User: The target is PutR, a transcriptional activator from Gammaproteobacteria, or possibly one domain of it: MRRLERDGFITGYVALADAALLNANTVAFIQVLLTNTSTENLRAFNREMRALAEVESCHMVAGGFDYLIKIRCADMQHYQRFLGEKLAAIPLVAQTHTYVVIEEVKSETAIPLDNVPR

The starting design is a 67-residue minibinder: SSRRIIVPIIFLRGSEEEFKEEAKSEKELAERELERLKKRGKYRMEFKRFKIGENRYLIIVIFEELN

Backbone model:
């Protein structure tokens, strides 16, 4: 079943959010909880994350969730497709919590350098 | 001109009963966060639930600063 057939929720969400989120490069941190953390499942999830172009970093963590990933999407509609078609589509994924980045206060490894010559 | 808006998005896989239980827990956490935000300004919260597929659910929480 196509998730896009029920896409009104993201459109409604964006209508309530700051207009800058509609038209800006979307960076977000996602906490991922897996259904189980057997060695095979961790290895499979790692392979999935390495294959996804939107995933900028992926760290296995100790705590109340299993992975913290940083993603970069073109906009919130791209994020909706990523969440629904790529991340949430992975059967191993039990939960995610997404925190959209409003401002990058300091970032030394992920900033695009559009006009900086080498 | 801009007001702060904070919108956590939660994806949950599970049965409808499991979702209802997790959503109750997530709402309680959101209410505590609202109380923390109210110490720094005027805020309201919306808590929205969506079914997006078989055994797949979203929660969208909206914290909006009031003028």
């Amino acid at each position: 079943m196509r998730r896009l057939e029920r896409d009104g929720f993201i459109t409604g969400y964006v209508a309530l959010a700051d207009a800058a989120l509609l038209n800006a490069n979307t960076v977000a941190f996602i906490q991922v909880l897996l259904t189980n953390t057997s060695t095979e499942n961790l290895r499979a999830f790692n392979r999935e994350m390495r294959a996804l172009a939107e995933v900028e970093s992926c760290h296995m963590v100790a705590g109340g969730f299993d992975y913290l990933i940083k993603i970069r999407c073109a906009d919130m509609q791209h994020y909706q497709r990523f969440l629904g078609e790529k991340l949430a589509a992975i059967p191993l994924v039990a939960q995610t919590h997404t925190y959209v980045v409003i401002e990058e206060v300091k970032s030394e490894t992920a900033i695009p350098l559009d006009n900086v010559p080498r | 001109s801009s007001r702060r808006i904070i919108v956590p998005i939660i994806f949950l896989r599970g049965s409808e009963e499991e979702f209802k239980e997790e959503a109750k827990s997530e709402k309680e956490l959101a209410e505590r966060e609202l109380e923390r935000l109210k110490k720094r300004g005027k805020y309201r919260m919306e808590f929205k639930r969506f079914k997006i597929g078989e055994n797949r659910y979203l929660i969208i929480v909206i914290f909006e600063e009031l003028n």

Where do they meet?

Reply: The binder's first strand pairs with the target strand running from A94 to V100, while its second and third strands cover target helix residues F9 and Y13. All structures and outcomes here are computed, and none is measured.

User: Which way does predicted affinity move with S2N, P8L, L12P and K48I?

Reply: Sharply downward. In the parent sequence, binder P8 rests against target Y99 and binder L12 against target Q95, but the variant has no reliable bound model. Proline lacks a backbone NH, so L12P may disrupt the pairing strand, though four simultaneous mutations leave the cause open.

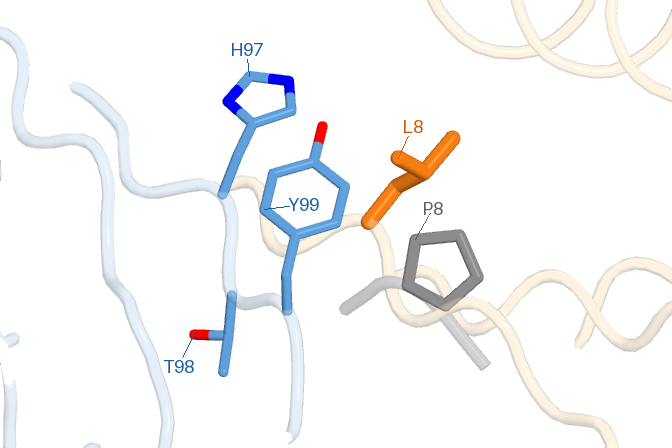
P8L laid onto the earlier design's pose near target H97, T98 and Y99, with the old side chain gray, the new one orange and the target's residues blue. Throughout, dashed lines are the polar contacts of just the one model drawn; only those that persist from model to model count as bonds in the text.

User: Is weaker binding predicted for V7Q, R13H, E22D and E26P?

Reply: Yes, much weaker binding is predicted, and no convincing complex emerges. Binder R13 normally hydrogen-bonds to the backbone of target A88, I90 and V93, a span histidine probably cannot cover. E26P also removes a hydrogen bond to target H97 and puts proline in a helix.

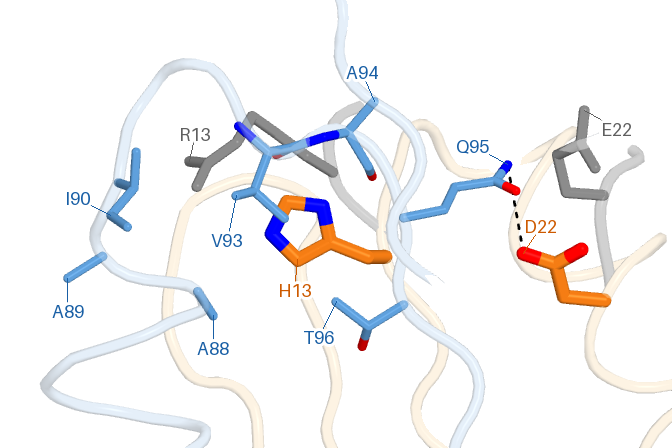
R13H and E22D, with target A88, I90, V93 and Q95.

User: With L12F, K48I and R49F, would the binder be expected to hold on more firmly?

Reply: No, far less firmly by prediction, with its placement uncertain. In the parent sequence, binder L12 meets target Q95, K48 only grazes target L16, and R49 has no lasting contact. These modest contacts don't explain so large a loss.

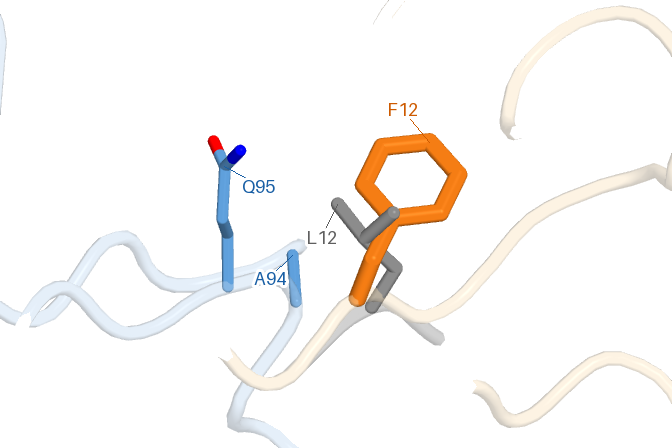
L12F, with target A94 and Q95.

User: What's the likely effect of F11H, L12T and E26S?

Reply: A large predicted loss in binding, without a dependable pose. Binder F11 lies among target A88, V93, Q95 and T96, and polar histidine may suit that partly hydrophobic spot poorly. The other mutations also alter contacts with target Q95 and H97, so the blame may be shared.

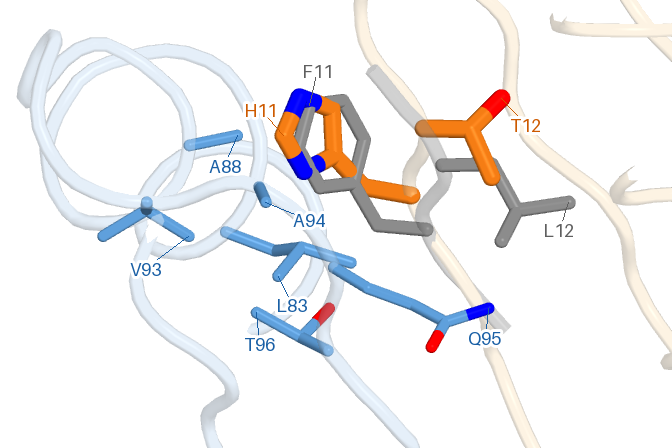
F11H and L12T, with target A88, V93, Q95 and T96.

User: Are R3F, I10A, F11N and F50Y predicted to harm binding?

Reply: Yes, they are likely very harmful, and the binder finds no clear position. Binder I10 loses the bulk it sets against target H97, F11 again turns polar, and F50 gains a hydroxyl beside target F9. Reduced hydrophobic contact is a plausible cause.

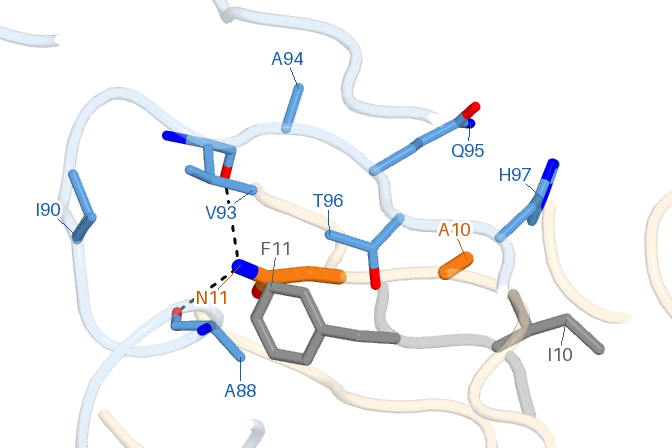
F11N and I10A, with target A88, V93, T96 and H97.

User: Where does predicted affinity go with P8E, L12F, E46I and R49F?

Reply: Strongly upward, and this variant becomes the parent sequence. Binder E8 keeps the contact with target Y99 and hydrogen-bonds to target H97, which binder E26 lets go. The strand pairing extends, with binder V7 bonding to the backbone of target V100 and R4 reaching target I102. Binder F12 stays by target Q95, I46 meets target Y13, and F49 makes no lasting contact.

Replacing proline plausibly makes for a more regular strand. L12F and R49F also appear in an earlier losing variant, which points toward P8E or E46I, but neither is tested alone.

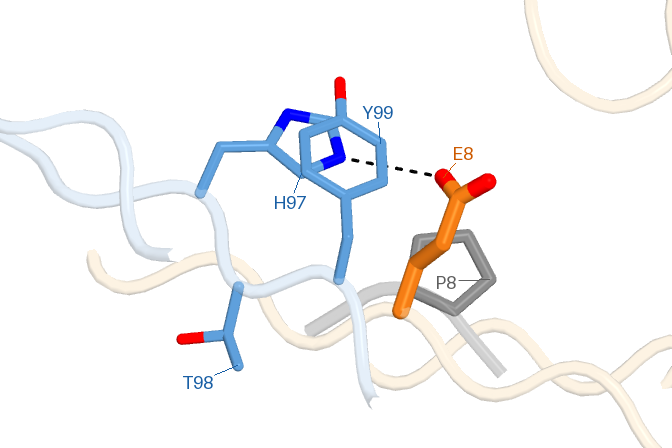
P8E, with target H97, T98 and Y99.

User: Should one expect R13P, K48Q, I62L and E64Q to bind less well than the new parent sequence?

Reply: Yes, far weaker binding is predicted, and the complex cannot be modelled reliably. Binder K48 and I62 both touch target Y13, but R13P is the chief suspect. Proline can supply neither arginine's side-chain hydrogen bonds nor a backbone NH for pairing with target A94.

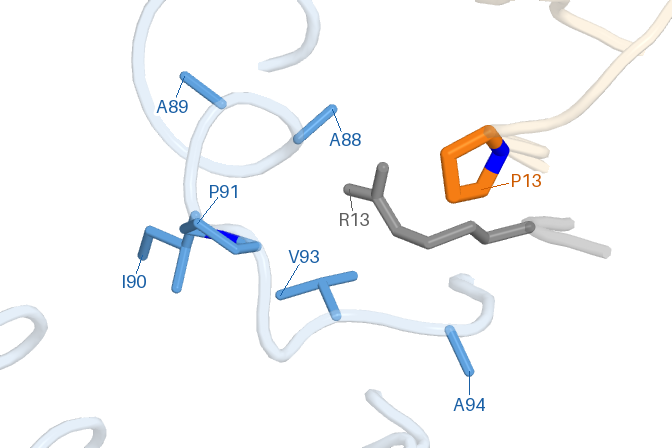
R13P, with target A88, I90, P91, V93 and A94.

User: Would I5F, I9V and K48E be expected to give a firmer hold?

Reply: No, the predicted hold is about as firm as before, and the parent sequence stays. Binder F5 still touches target L16 and A20, and E48 still meets target Y13. Binder V9 keeps both the contact with target Y79 and the backbone bond to T98, so a slightly smaller branched side chain seems tolerable there.

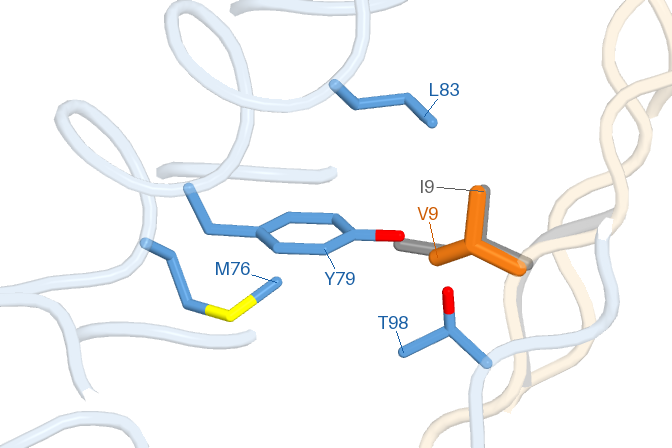
I9V, with target M76, Y79, L83 and T98.

User: What are V7I, L29K and K48I likely to do?

Reply: They bring a predicted gain in binding, and all three are carried into the parent sequence. Binder I7 keeps its backbone bond and contact with target V100, and now touches V14 instead of A17. Binder I48 takes over from lysine against target Y13, while K29 stays clear of the interface. Binder I5, I46 and I62 lose contacts with target A20, Y13 and L16, respectively.

The isoleucines may fit these nonpolar surfaces better, though their shares can't be separated, and K48I also occurs in two earlier losing variants.

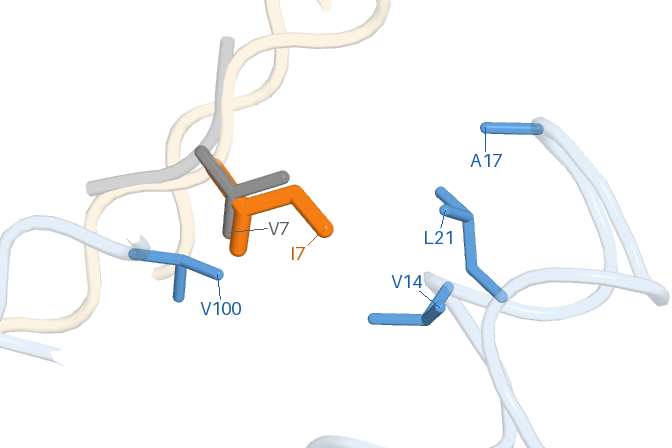
V7I, with target V14, A17, L21 and V100.

User: Is binding expected to suffer with R4L, I10N, G14V and I48T?

Reply: Yes, it is predicted to suffer, and the pose shifts. Binder N10 stays by target H97 and bonds to the backbone of T98, but leaves Q95. Binder T48 moves from target Y13 to F9, L4 remains on target I102, and V14 makes no lasting contact. Binder I7 finds new neighbors but loses its pairing with target V100, and binder E8 loses its bond to H97. The new contacts apparently don't make up for the disturbed strand.

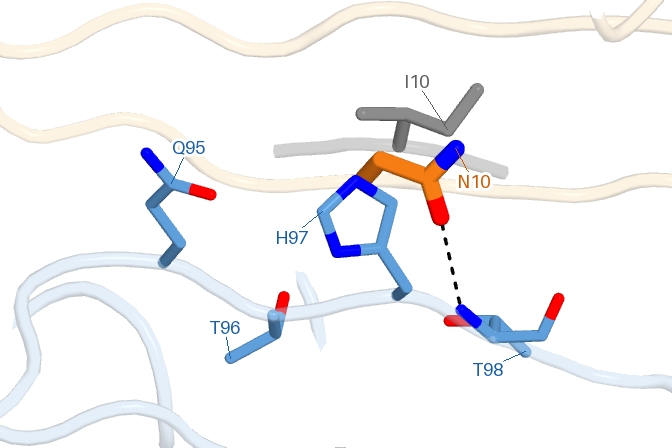
I10N, with target Q95, T96, H97 and T98.

User: In which direction do E8L, I10N, A23L and L34F move the computed affinity?

Reply: Steeply downward, with no trustworthy pose. Leucine cannot make binder E8's hydrogen bond to target H97, and asparagine offers less nonpolar surface than binder I10 does to target Q95 and H97. The other two positions lie off the interface, though they could affect the fold.

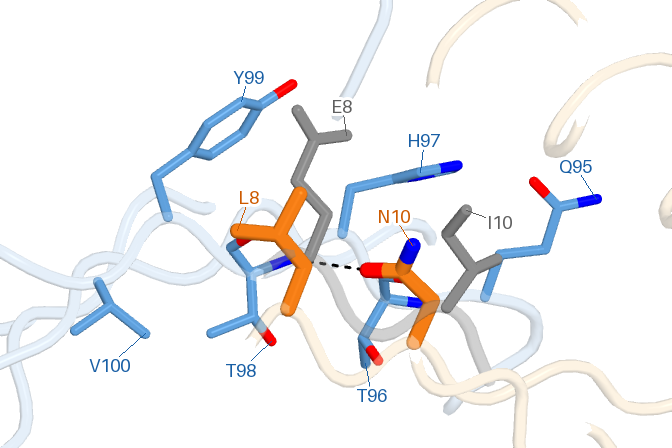
I10N and E8L, with target Q95, H97 and Y99.

User: Would one expect poorer binding with E8N, E22S, R56L and I60F?

Reply: Yes, much poorer binding is predicted, and no stable arrangement is found. Binder E8 and E22 hydrogen-bond to target H97 and Q95, and shorter side chains may not reach. Phenylalanine could also crowd the space binder I60 fills against target I10 and Y13. Binder R56 only skims the target.

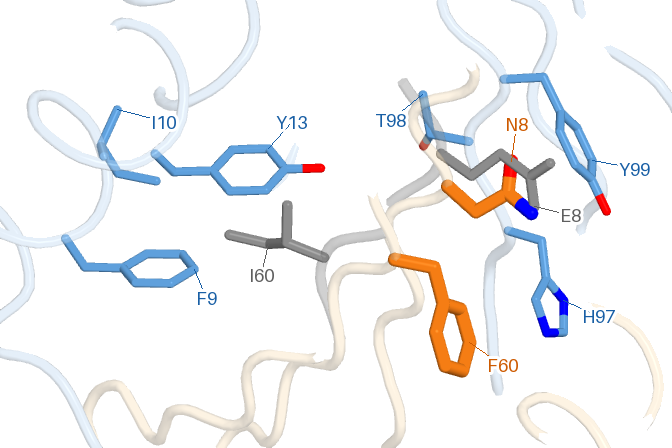
E8N and I60F, with target I10, Y13, H97 and Y99.

User: Would the modelled binder grip more firmly with E21R, Y43W and F50E?

Reply: No, less firmly, according to the prediction. Binder F50 lies against target F9 and Y13, whereas E50 only brushes target E5, R6 and F9. Binder I6 also loses target I102, although a few contacts appear elsewhere. Since positions 21 and 43 make no lasting target contact, putting a charge on this aromatic patch is the likeliest cause.

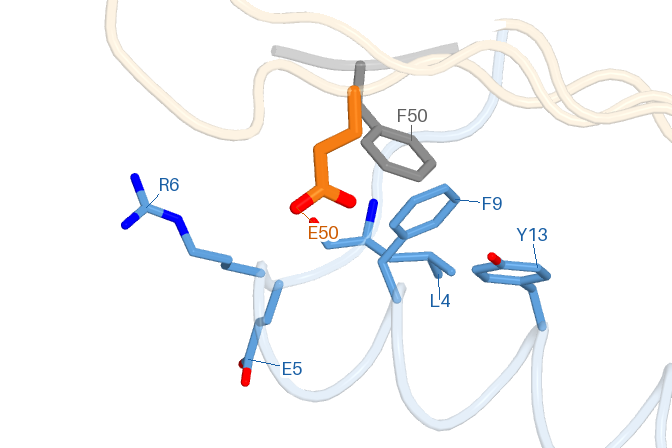
F50E, with target E5, R6, F9 and Y13.

User: What's the likely result of F12Q, E22K, G41A and I60T?

Reply: A major loss in computed binding, with the binder's position unresolved. E22K reverses the charge of target Q95's hydrogen-bond partner, and I60T puts a smaller, polar residue against target I10 and Y13. Either could matter. Binder F12 only grazes the target, and G41 sits in a loop without lasting contact.

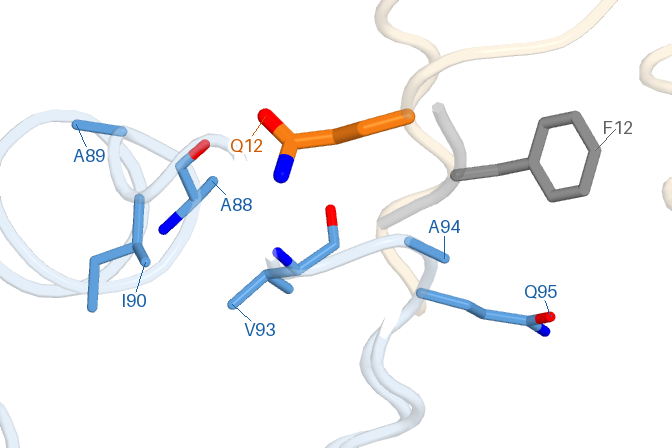
F12Q laid onto the earlier design's pose, with target A94 and Q95.

User: Are K27R, K51A and R56K likely to be harmful?

Reply: No, they are predicted to be neutral, so the parent sequence is kept. Binder positions 27 and 51 make no lasting target contact before or after. Binder R56 skims target G84, A88 and A89, and K56 skims only A88, so little seems to be at stake.

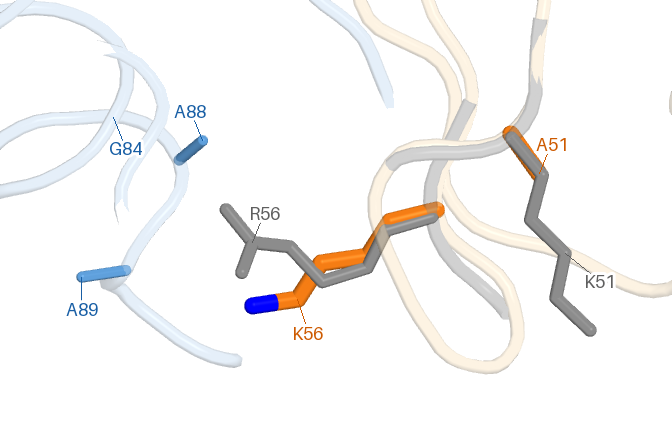
R56K and K51A, with target G84, A88 and A89.

User: How does predicted affinity move with E8K, F12L and I48K?

Reply: Downward. Binder K8 hydrogen-bonds to target Y99 instead of H97, while L12 touches target Q95 and K48 still meets target Y13. Binder I10 and E22 both lose target Q95, though I5 and I7 gain contacts. Losing the bonds to H97 and Q95 may contribute, but the variant also undoes two earlier mutations.

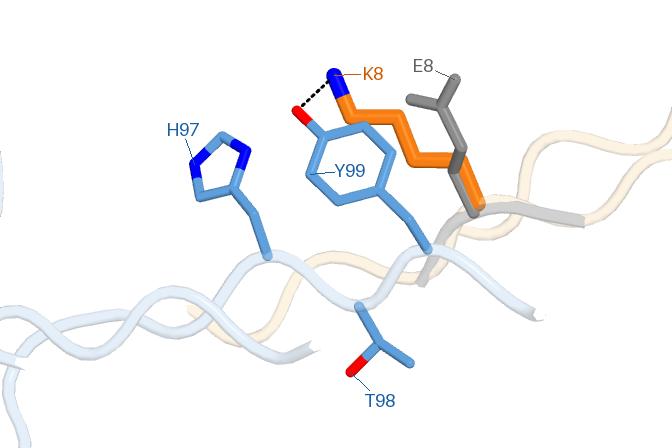
E8K, with target H97, T98 and Y99.

User: Which design is best overall?

Reply: The one carrying V7I, P8E, L12F, L29K, E46I, K48I and R49F, which has a confidently modelled interface and is predicted to bind far better than the start: SSRRIIIEIIFFRGSEEEFKEEAKSEKEKAERELERLKKRGKYRMIFIFFKIGENRYLIIVIFEELN

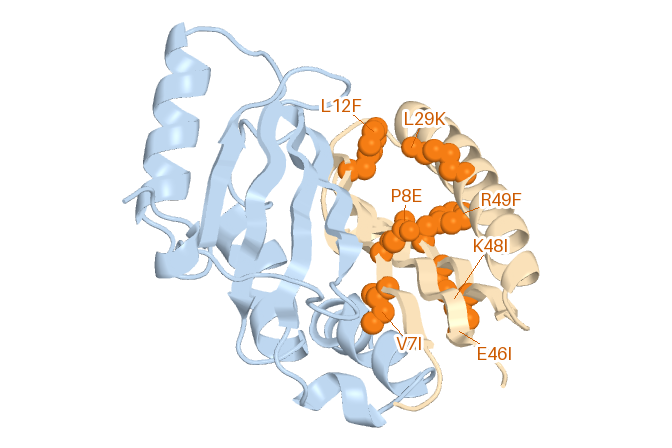
The whole final complex, with the target pale blue, the binder pale orange and side chains that differ from the start as orange spheres.

User: What does this target want from a binder?

Reply: The predictions favor an unbroken strand, with binder positions 7, 9, 11 and 13 pairing with the backbone of target V100, T98, T96 and A94. Along it they favor branched hydrophobic residues at 7, 9 and 10, phenylalanine at 11 against target A88 and V93, and arginine at 13 to bond with the backbone of target A88, I90 and V93. Glutamates at binder 8 and 22 supply hydrogen bonds to target H97 and Q95.

Over the target's F9, I10 and Y13, they favor a hydrophobic face built from binder F50, I52, L58 and I60. Isoleucine at 48 joins that face, though charged residues can also touch Y13 from there.

They disfavor proline in the pairing strand, polar residues at binder 10, 11 or 60, a charge at 50, and losing either glutamate. Since every variant combines mutations, each of these preferences remains an inference.